The starting design, a 64-residue minibinder, lay with its strands against strands and loops of a Sphingomonas peptidase S24/S26A/S26B/S26C domain-containing protein. All structures and binding effects described here came from computation, not measurement.

Target sequence: MDDRQIIKAAWDAGRVTREQLAEALGVSVPSIGRLLREERQLKARERDAAFALIGVTKDIPEARRIPIIGLIAAGSWADAVQEPLGHTWTIKGGKNAFALRIDGDSMDRIALPGTSVVIDPDDRALLDGKQYAVMNELGEATFKTFRTDPARFEPASNNPRHKTITIGEDGFSIIGRAVEAVTDL

Starting binder: SKEKLRRKYERYLAQQKDDKYTLTGEGVPSKIFGKDAVLIPVYSEKYGQKIVLPVPTEELEKVQ

Folding the sequences together gives this model.
């Protein structure tokens, strides 16, 4: 959640007024209005003052119940979301997080079949060494490790049948960043 | 033109509120959930390193 959205939530809840924020941050009330509408950036000093005013700490994440979805062809994605395989709990992946159930060996260096992998579909950053769920042109989901120089998605599997996706040459879609693996023992 | 694209990416990146991005290379065509996109190499202040930012083409078309 963006720090500006945290401040807006406190204002929406009546925990703070625009006048109080303006005084704490040392800015005009209209400037607070622009901040709450996400029409201007929040400076670090302003964030610290606002968080101190509203009593925010960011050291306790909330657990959420998220759906577990099987690996599917693109043509049935909407149906899979309507009928999840189950649910799991997570403190990661953001508000739109969901889990993909592994049913093959596409990421056997990281997780076994039957593992549920939490996906953050809103984390758009592709970082070297991080894992992502990607979809091929046939609608088949798989997991890859992103690498730079050149930009590519390498297999996360010991099975040599799984191939590197070279960006600019192969067709693929990015589903989201894999942030957690949950295995029932 | 490459220069026109570079300026378009820089304008797009300057408008983003989630991070401060600096363009570090050329964009590469791609897709996000089947929609046309560009993979834009940038330096991210949030992550303190070079990353690749996938941007839907329709978001780029809104920048003048």
């Amino acid at each position: 959640m963006d720090d500006r959205q945290i401040i807006k939530a406190a204002w929406d809840a009546g925990r703070v007024t625009r006048e109080q924020l303006a005084e704490a941050l040392g800015v005009s009330v209209p400037s607070i209005g622009r901040l709450l509408r996400e029409e201007r950036q929040l400076k670090a000093r302003e964030r610290d003052a606002a968080f101190a005013l509203i009593g925010v700490t960011k050291d306790i994440p909330e657990a959420r119940r998220i759906p577990i979805i099987g690996l599917i062809a693109a043509g049935s994605w909407a149906d899979a979301v309507q009928e999840p395989l189950g649910h799991t709990w997570t403190i990661k992946g953001g508000k739109n997080a969901f889990a993909l159930r592994i049913d093959g060996d596409s990421m056997d260096r990281i997780a076994l079949p039957g593992t549920s992998v939490v996906i953050d579909p809103d984390d758009r950053a592709l970082l070297d060494g991080k894992q992502y769920a990607v979809m091929n042109e046939l609608g088949e989901a798989t997991f890859k490790t992103f690498r730079t120089d050149p930009a590519r998605f390498e297999p996360a599997s010991n099975n040599p049948r799984h191939k590197t996706i070279t960006i600019g040459e192969d067709g693929f879609s990015i589903i989201g960043r894999a942030v957690e693996a949950v295995t029932d023992l | 033109s490459k220069e026109k694209l570079r300026r378009k990416y820089e304008r797009y990146l300057a408008q983003q509120k989630d991070d401060k991005y600096t363009l570090t290379g050329e964009g590469v065509p791609s897709k996000i959930f089947g929609k046309d996109a560009v993979l834009i190499p940038v330096y991210s202040e949030k992550y303190g390193q070079k990353i690749v930012l996938p941007v839907p083409t329709e978001e780029l078309e809104k920048v003048q």

The binder's fourth strand formed the centre of the interface: Val52 paired its backbone with the target's Leu126 and packed against Leu126 and Phe146, while Pro54 rested on Arg124, Leu126 and Ile174. Around it, binder Val28 and Leu39 covered target Ile167, Phe33 met Ile175, and Tyr47 met Leu127. The target's Arg124 also drew polar contacts from binder Tyr12, Gln16 and Asp18. Each round edited the template, the best design up to that point.

Predicted affinity following K31L, in the first round, turned out lower. Lys31, in the binder's second strand, had only grazed the target's Phe172, Ser173 and Ile174, and with leucine the binder could not be placed reliably. Such light contact did not explain the loss.

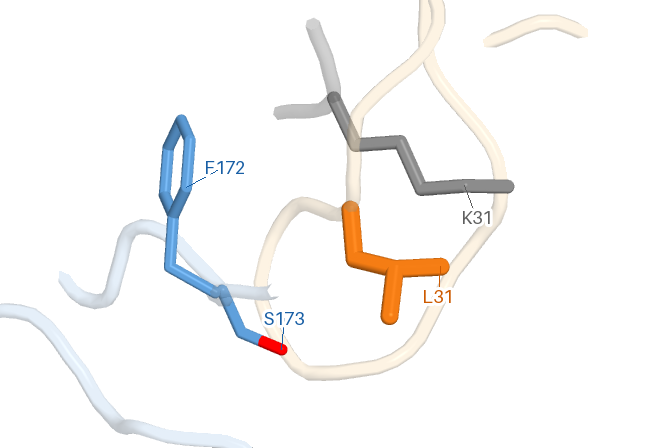
K31L beside target Phe172 and Ser173, with the old side chain gray, the new one orange and the target's residues blue. Only one of the repeated predictions is pictured each time, with dashes for its possible hydrogen bonds; the text goes by what most predictions agree on, which may be fewer bonds.

With Q16M and K31P engineered in, the binder was a far looser predicted partner, and its position became uncertain. Methionine could not replace the hydrogen bond from the Gln16 side chain to target Arg124, and proline lacks the backbone NH used in strand pairing. Either might have been responsible.

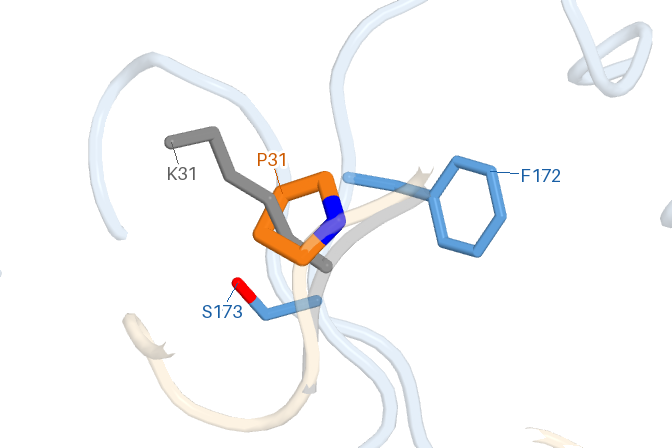
K31P beside target Phe172 and Ser173.

Round three examined K17P. Modelled binding was enhanced, and this variant became the template. Neither residue at this loop position touched the target steadily, yet binder Pro56 came to rest on target Arg124 as Tyr12 and Gln16 lost their hydrogen bonds to it. Proline restricts the backbone, so it may have acted through the loop's shape.

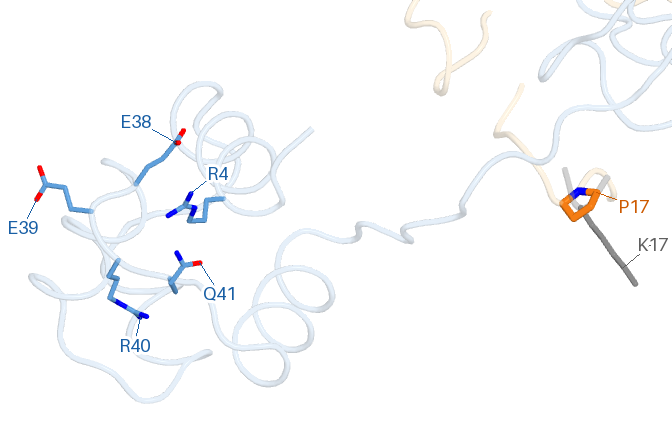
K17P with target Arg4, Glu38, Glu39, Arg40 and Gln41.

Once K31N and F33E were introduced, the binder was predicted to bind much more loosely. In the template, Lys31 and Phe33 both paired their backbones with target Ile174, and the phenyl ring lay against Trp77 and Ile175. The variant shifted: Glu33 paired with target Phe172 instead, and binder Val28 left Ile167. A carboxylate probably suited the ring's hydrophobic site poorly, though the edits were not separated.

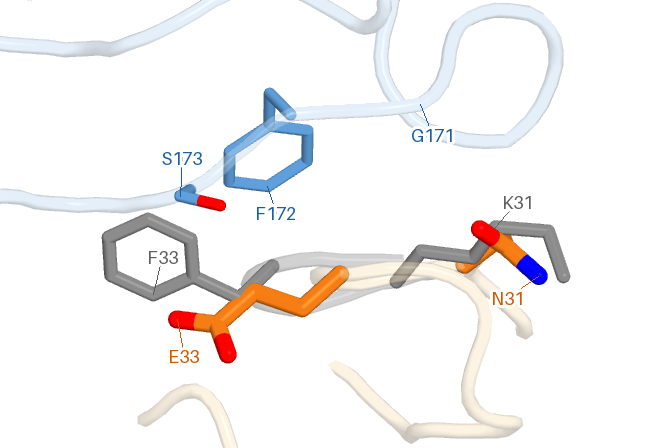
F33E and K31N near target Gly171, Phe172 and Ser173, with the old binder laid onto the new pose.

Computed affinity following Y47W turned out far lower. Tryptophan lay on the target's Leu127 just as tyrosine had, while the distant binder Pro56 lost touch with Arg124. The retained local contact left the size of the penalty unexplained.

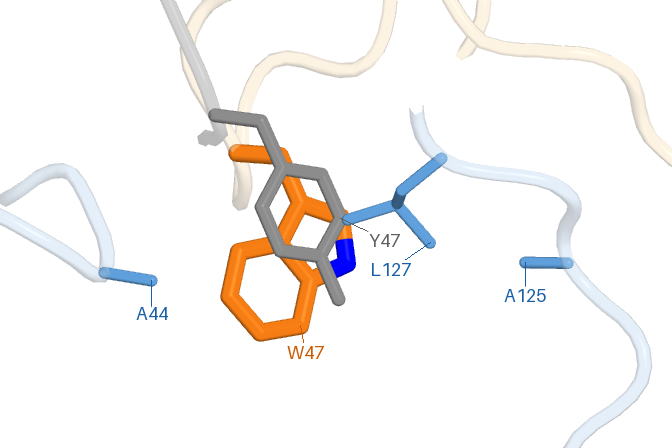
Y47W with target Ala44, Ala125 and Leu127.

With L39I engineered in, the target was expected to find the binder a much looser partner. Leu39, in the third strand, had packed against target Ile167, whereas the isoleucine variant found no dependable binding position. The two residues are isomers, which suggested that branching next to the backbone mattered here, beyond hydrophobicity alone.

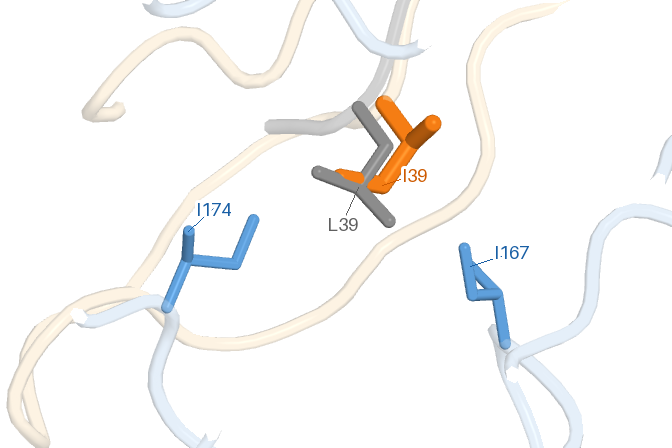
L39I with target Ile167 and Ile174.

Round seven examined K31R and I51D together. Predicted binding was greatly diminished, and no reliable complex emerged. Arginine preserved the charge of Lys31, which had lain against target Ser173, but aspartate put a charge where Ile51 had covered Leu127. That second change was chemically harsher, although its share of the loss was unknown.

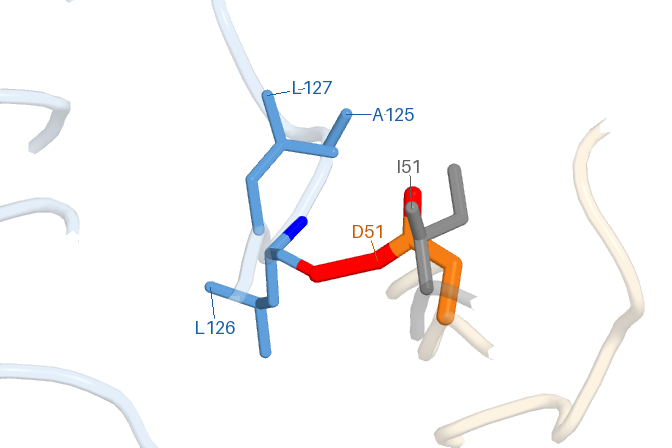
I51D with target Ala125, Leu126 and Leu127.

When K31L was tried again, now alongside Pro17, the binder held the target far more loosely in the model. Lys31 had packed on target Ser173 and paired with Ile174; leucine again left the placement uncertain. Since leucine can make the same backbone bonds, something about the lysine side chain, perhaps its flexibility or charged tip, appeared to matter.

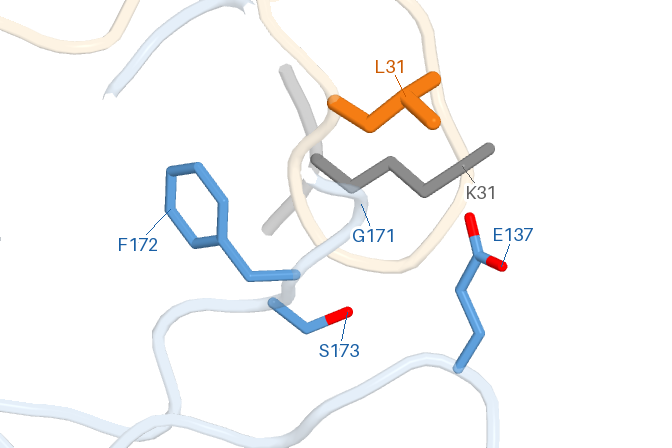
K31L with target Glu137, Gly171, Phe172 and Ser173.

Predicted affinity following F33L and L53Y turned out higher, and both edits entered the template. Leu33 kept the contacts with target Trp77, Ile175 and Ile174 and added a backbone hydrogen bond to Ser173. Tyr53 lay against target Arg124, where leucine had merely brushed Ala125, and binder Ile51 settled on Ala125. Aromatic rings pack well against arginine, but neither edit could claim the gain alone.

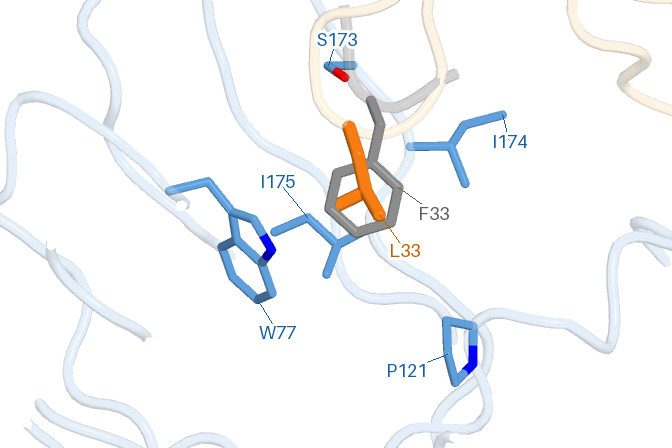
F33L with target Trp77, Pro121, Ser173, Ile174 and Ile175.

With P54D engineered in, the binder became a far looser partner by prediction. Asp54 gained a backbone hydrogen bond with target Arg124 and still touched Ile174, but lost proline's packing on Arg124 and Leu126. A charge beside these hydrophobic residues probably cost more than the new bond returned.

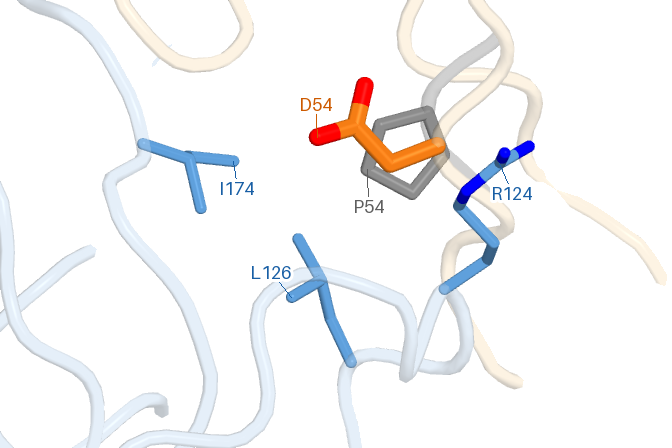
P54D with target Arg124, Leu126 and Ile174.

Round eleven examined S30L and K31V. Computed binding was sharply diminished, with no trustworthy placement of the binder. Ser30 had barely reached target Phe172, while Lys31 had lain along Ser173 and Ile174. The result echoed the earlier replacements of lysine, though the bulkier Leu30 could also have contributed.

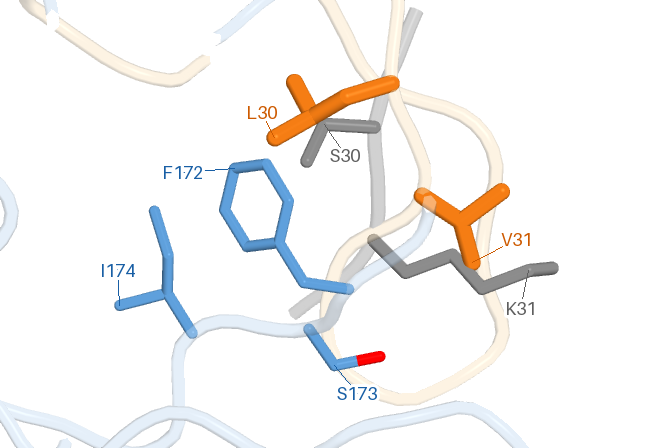
K31V and S30L with target Phe172, Ser173 and Ile174.

Once L13F and V63A were introduced, the binder was predicted to bind more tightly, and both were carried forward. These positions, in the binder's first and second helices, made no steady target contact before or after. Elsewhere, binder Lys31 gained a backbone hydrogen bond to target Ser173, and Tyr53 extended onto Ala125. The benefit was presumably indirect, perhaps arising within the binder's fold.

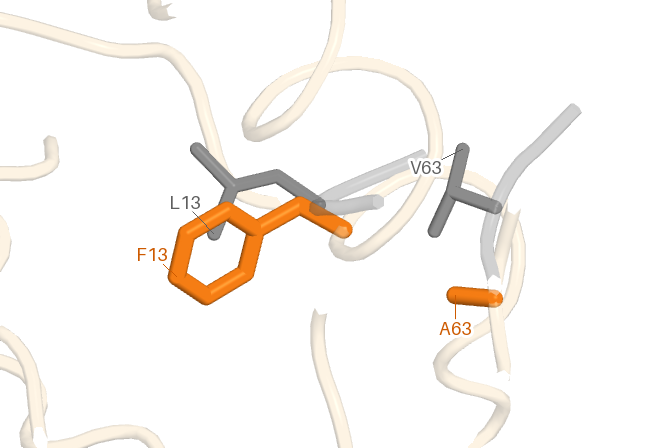
L13F and V63A, with no target residue close enough to be drawn.

Modelled affinity following P54A and A63V turned out about the same, so the template stood. Ala54 traded proline's packing on target Arg124, Leu126 and Ile174 for a backbone bond with Arg124, and binder Leu39 reached Leu126. Position 63 remained out of contact. Aspartate had made the same bond, so alanine was plausibly tolerated for being small and uncharged, though the accompanying reversion clouded the comparison.

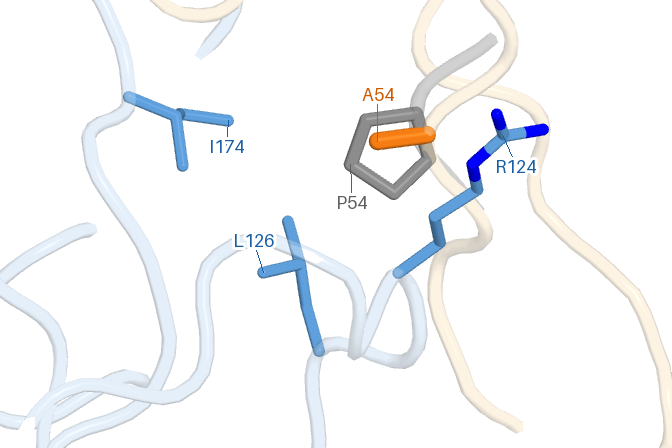
P54A with target Arg124, Leu126 and Ile174.

With Y47W and V52M engineered in, the target was predicted to find the binder a far looser partner. Trp47 still met target Leu127, now joined by binder Ile51, and Met52 kept valine's backbone pairing and its packing on Leu126 and Phe146. The contacts offered no explanation. Y47W had already been costly alone, so methionine's effect remained open.

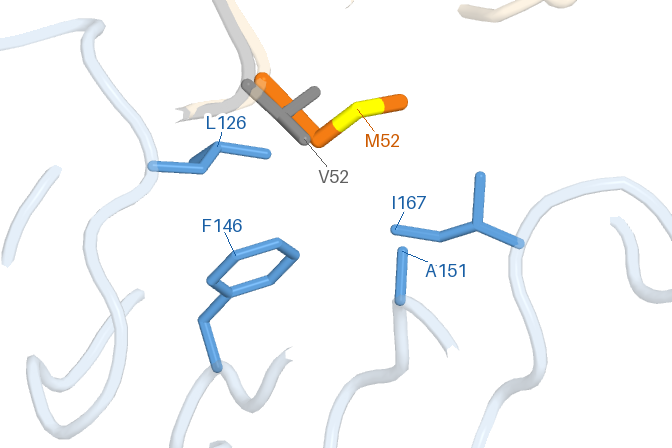
V52M with target Leu126, Phe146, Ala151 and Ile167.

Round fifteen examined L33T and Y47I. Expected binding was strongly diminished. Thr33 kept its backbone bonds and its contact with target Ile175 but no longer reached Trp77, and binder Lys31 lost its hydrogen bond to Ser173. Ile47 stayed on target Leu127. Threonine may have been too short and polar, but losing the tyrosine could also have mattered.

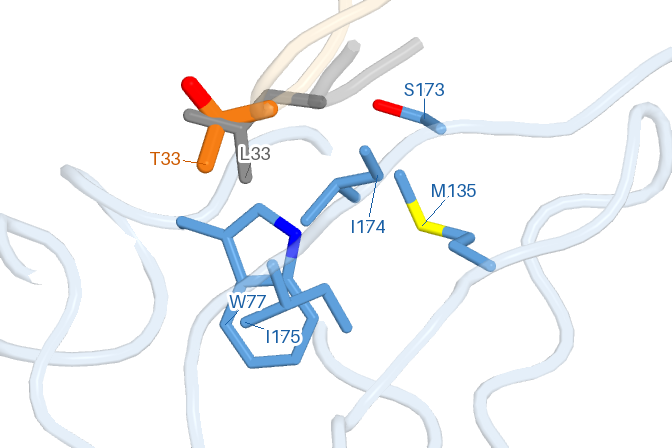
L33T with target Trp77, Met135, Ser173, Ile174 and Ile175.

Once I32F and L33V were introduced, the binder bound more loosely in the prediction. Phe32 packed on target Arg124 and Ile174, where isoleucine had made little contact, but Val33 reached neither Trp77 nor Ile175. Binder Pro54 also left Ile174, and Lys31 lost its bond to Ser173. The added ring apparently did not make up for these losses and may have caused some.

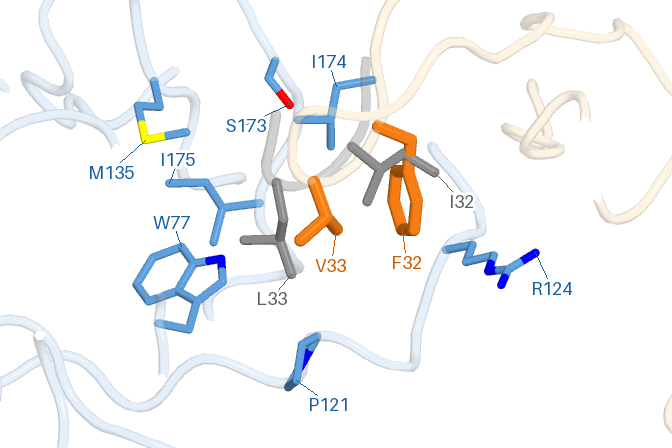
L33V and I32F with target Trp77, Arg124, Ser173, Ile174 and Ile175.

Predicted affinity following Q49E turned out essentially unchanged, and the template was kept. Gln49 had only skimmed the target's Leu127, and glutamate made no steady contact. A charge was probably tolerated because this position lay at the rim.

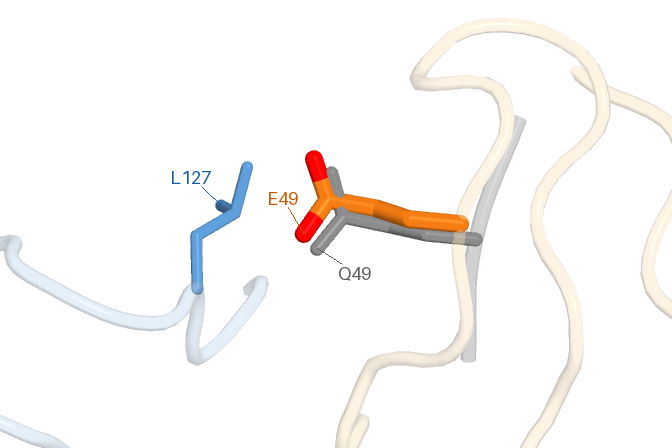
Q49E beside target Leu127.

With S30A engineered in, the binder was a looser computed partner. Ser30 had lightly touched target Phe172 and Ile174; alanine made no lasting contact, and neighbouring binder Lys31 lost its backbone bond to Ser173. The serine hydroxyl may have helped hold this strand in position.

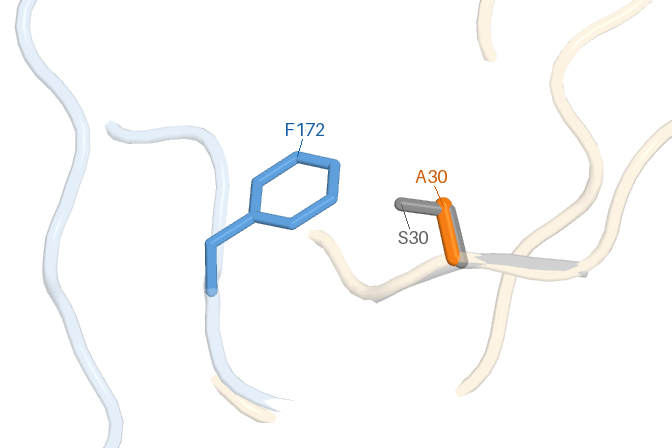
S30A near target Phe172, with the old binder laid onto the new pose.

The best design overall came from round twelve and carried L13F, K17P, F33L, L53Y and V63A. Its predicted binding was far better than that of the start, with a confidently modelled interface.

Final binder: SKEKLRRKYERYFAQQPDDKYTLTGEGVPSKILGKDAVLIPVYSEKYGQKIVYPVPTEELEKAQ

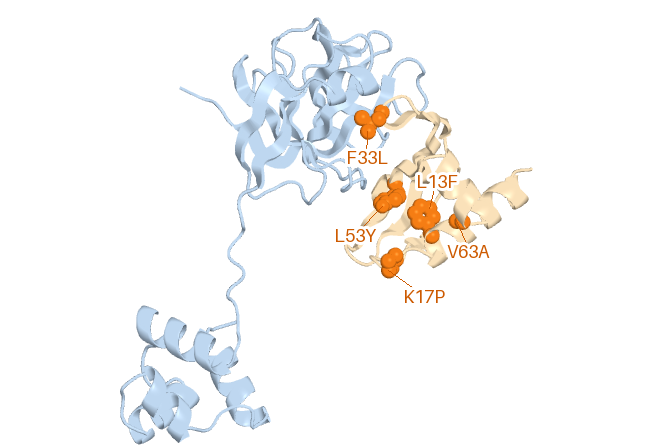
The whole final complex, with the target pale blue, the binder pale orange and side chains that differ from the start as orange spheres.

The predictions favored a binder that paired backbones with the target at two places, through Lys31 and Leu33 with Ile174, and through Val52 with Leu126. They favored hydrophobic cover around those bonds: a side chain at 33 long enough to reach target Trp77 and Ile175, Val28 and specifically Leu39 on Ile167, Ile51 on Ala125, Val52 on Leu126 and Phe146, and Tyr47 on Leu127. The target's Arg124 was best served by packing from binder Tyr53, Pro54 and Pro56, with a salt bridge from Glu59.

The predictions also favored keeping Ser30 and Lys31, along with Pro17 and the Phe13 and Ala63 pair away from the interface. They argued against leucine at 31, alanine at 30, isoleucine at 39, tryptophan at 47 and aspartate at 54. Less certainly, because the edits came in pairs, they discouraged other replacements of Lys31, short or charged residues at 33, and a charge at 51.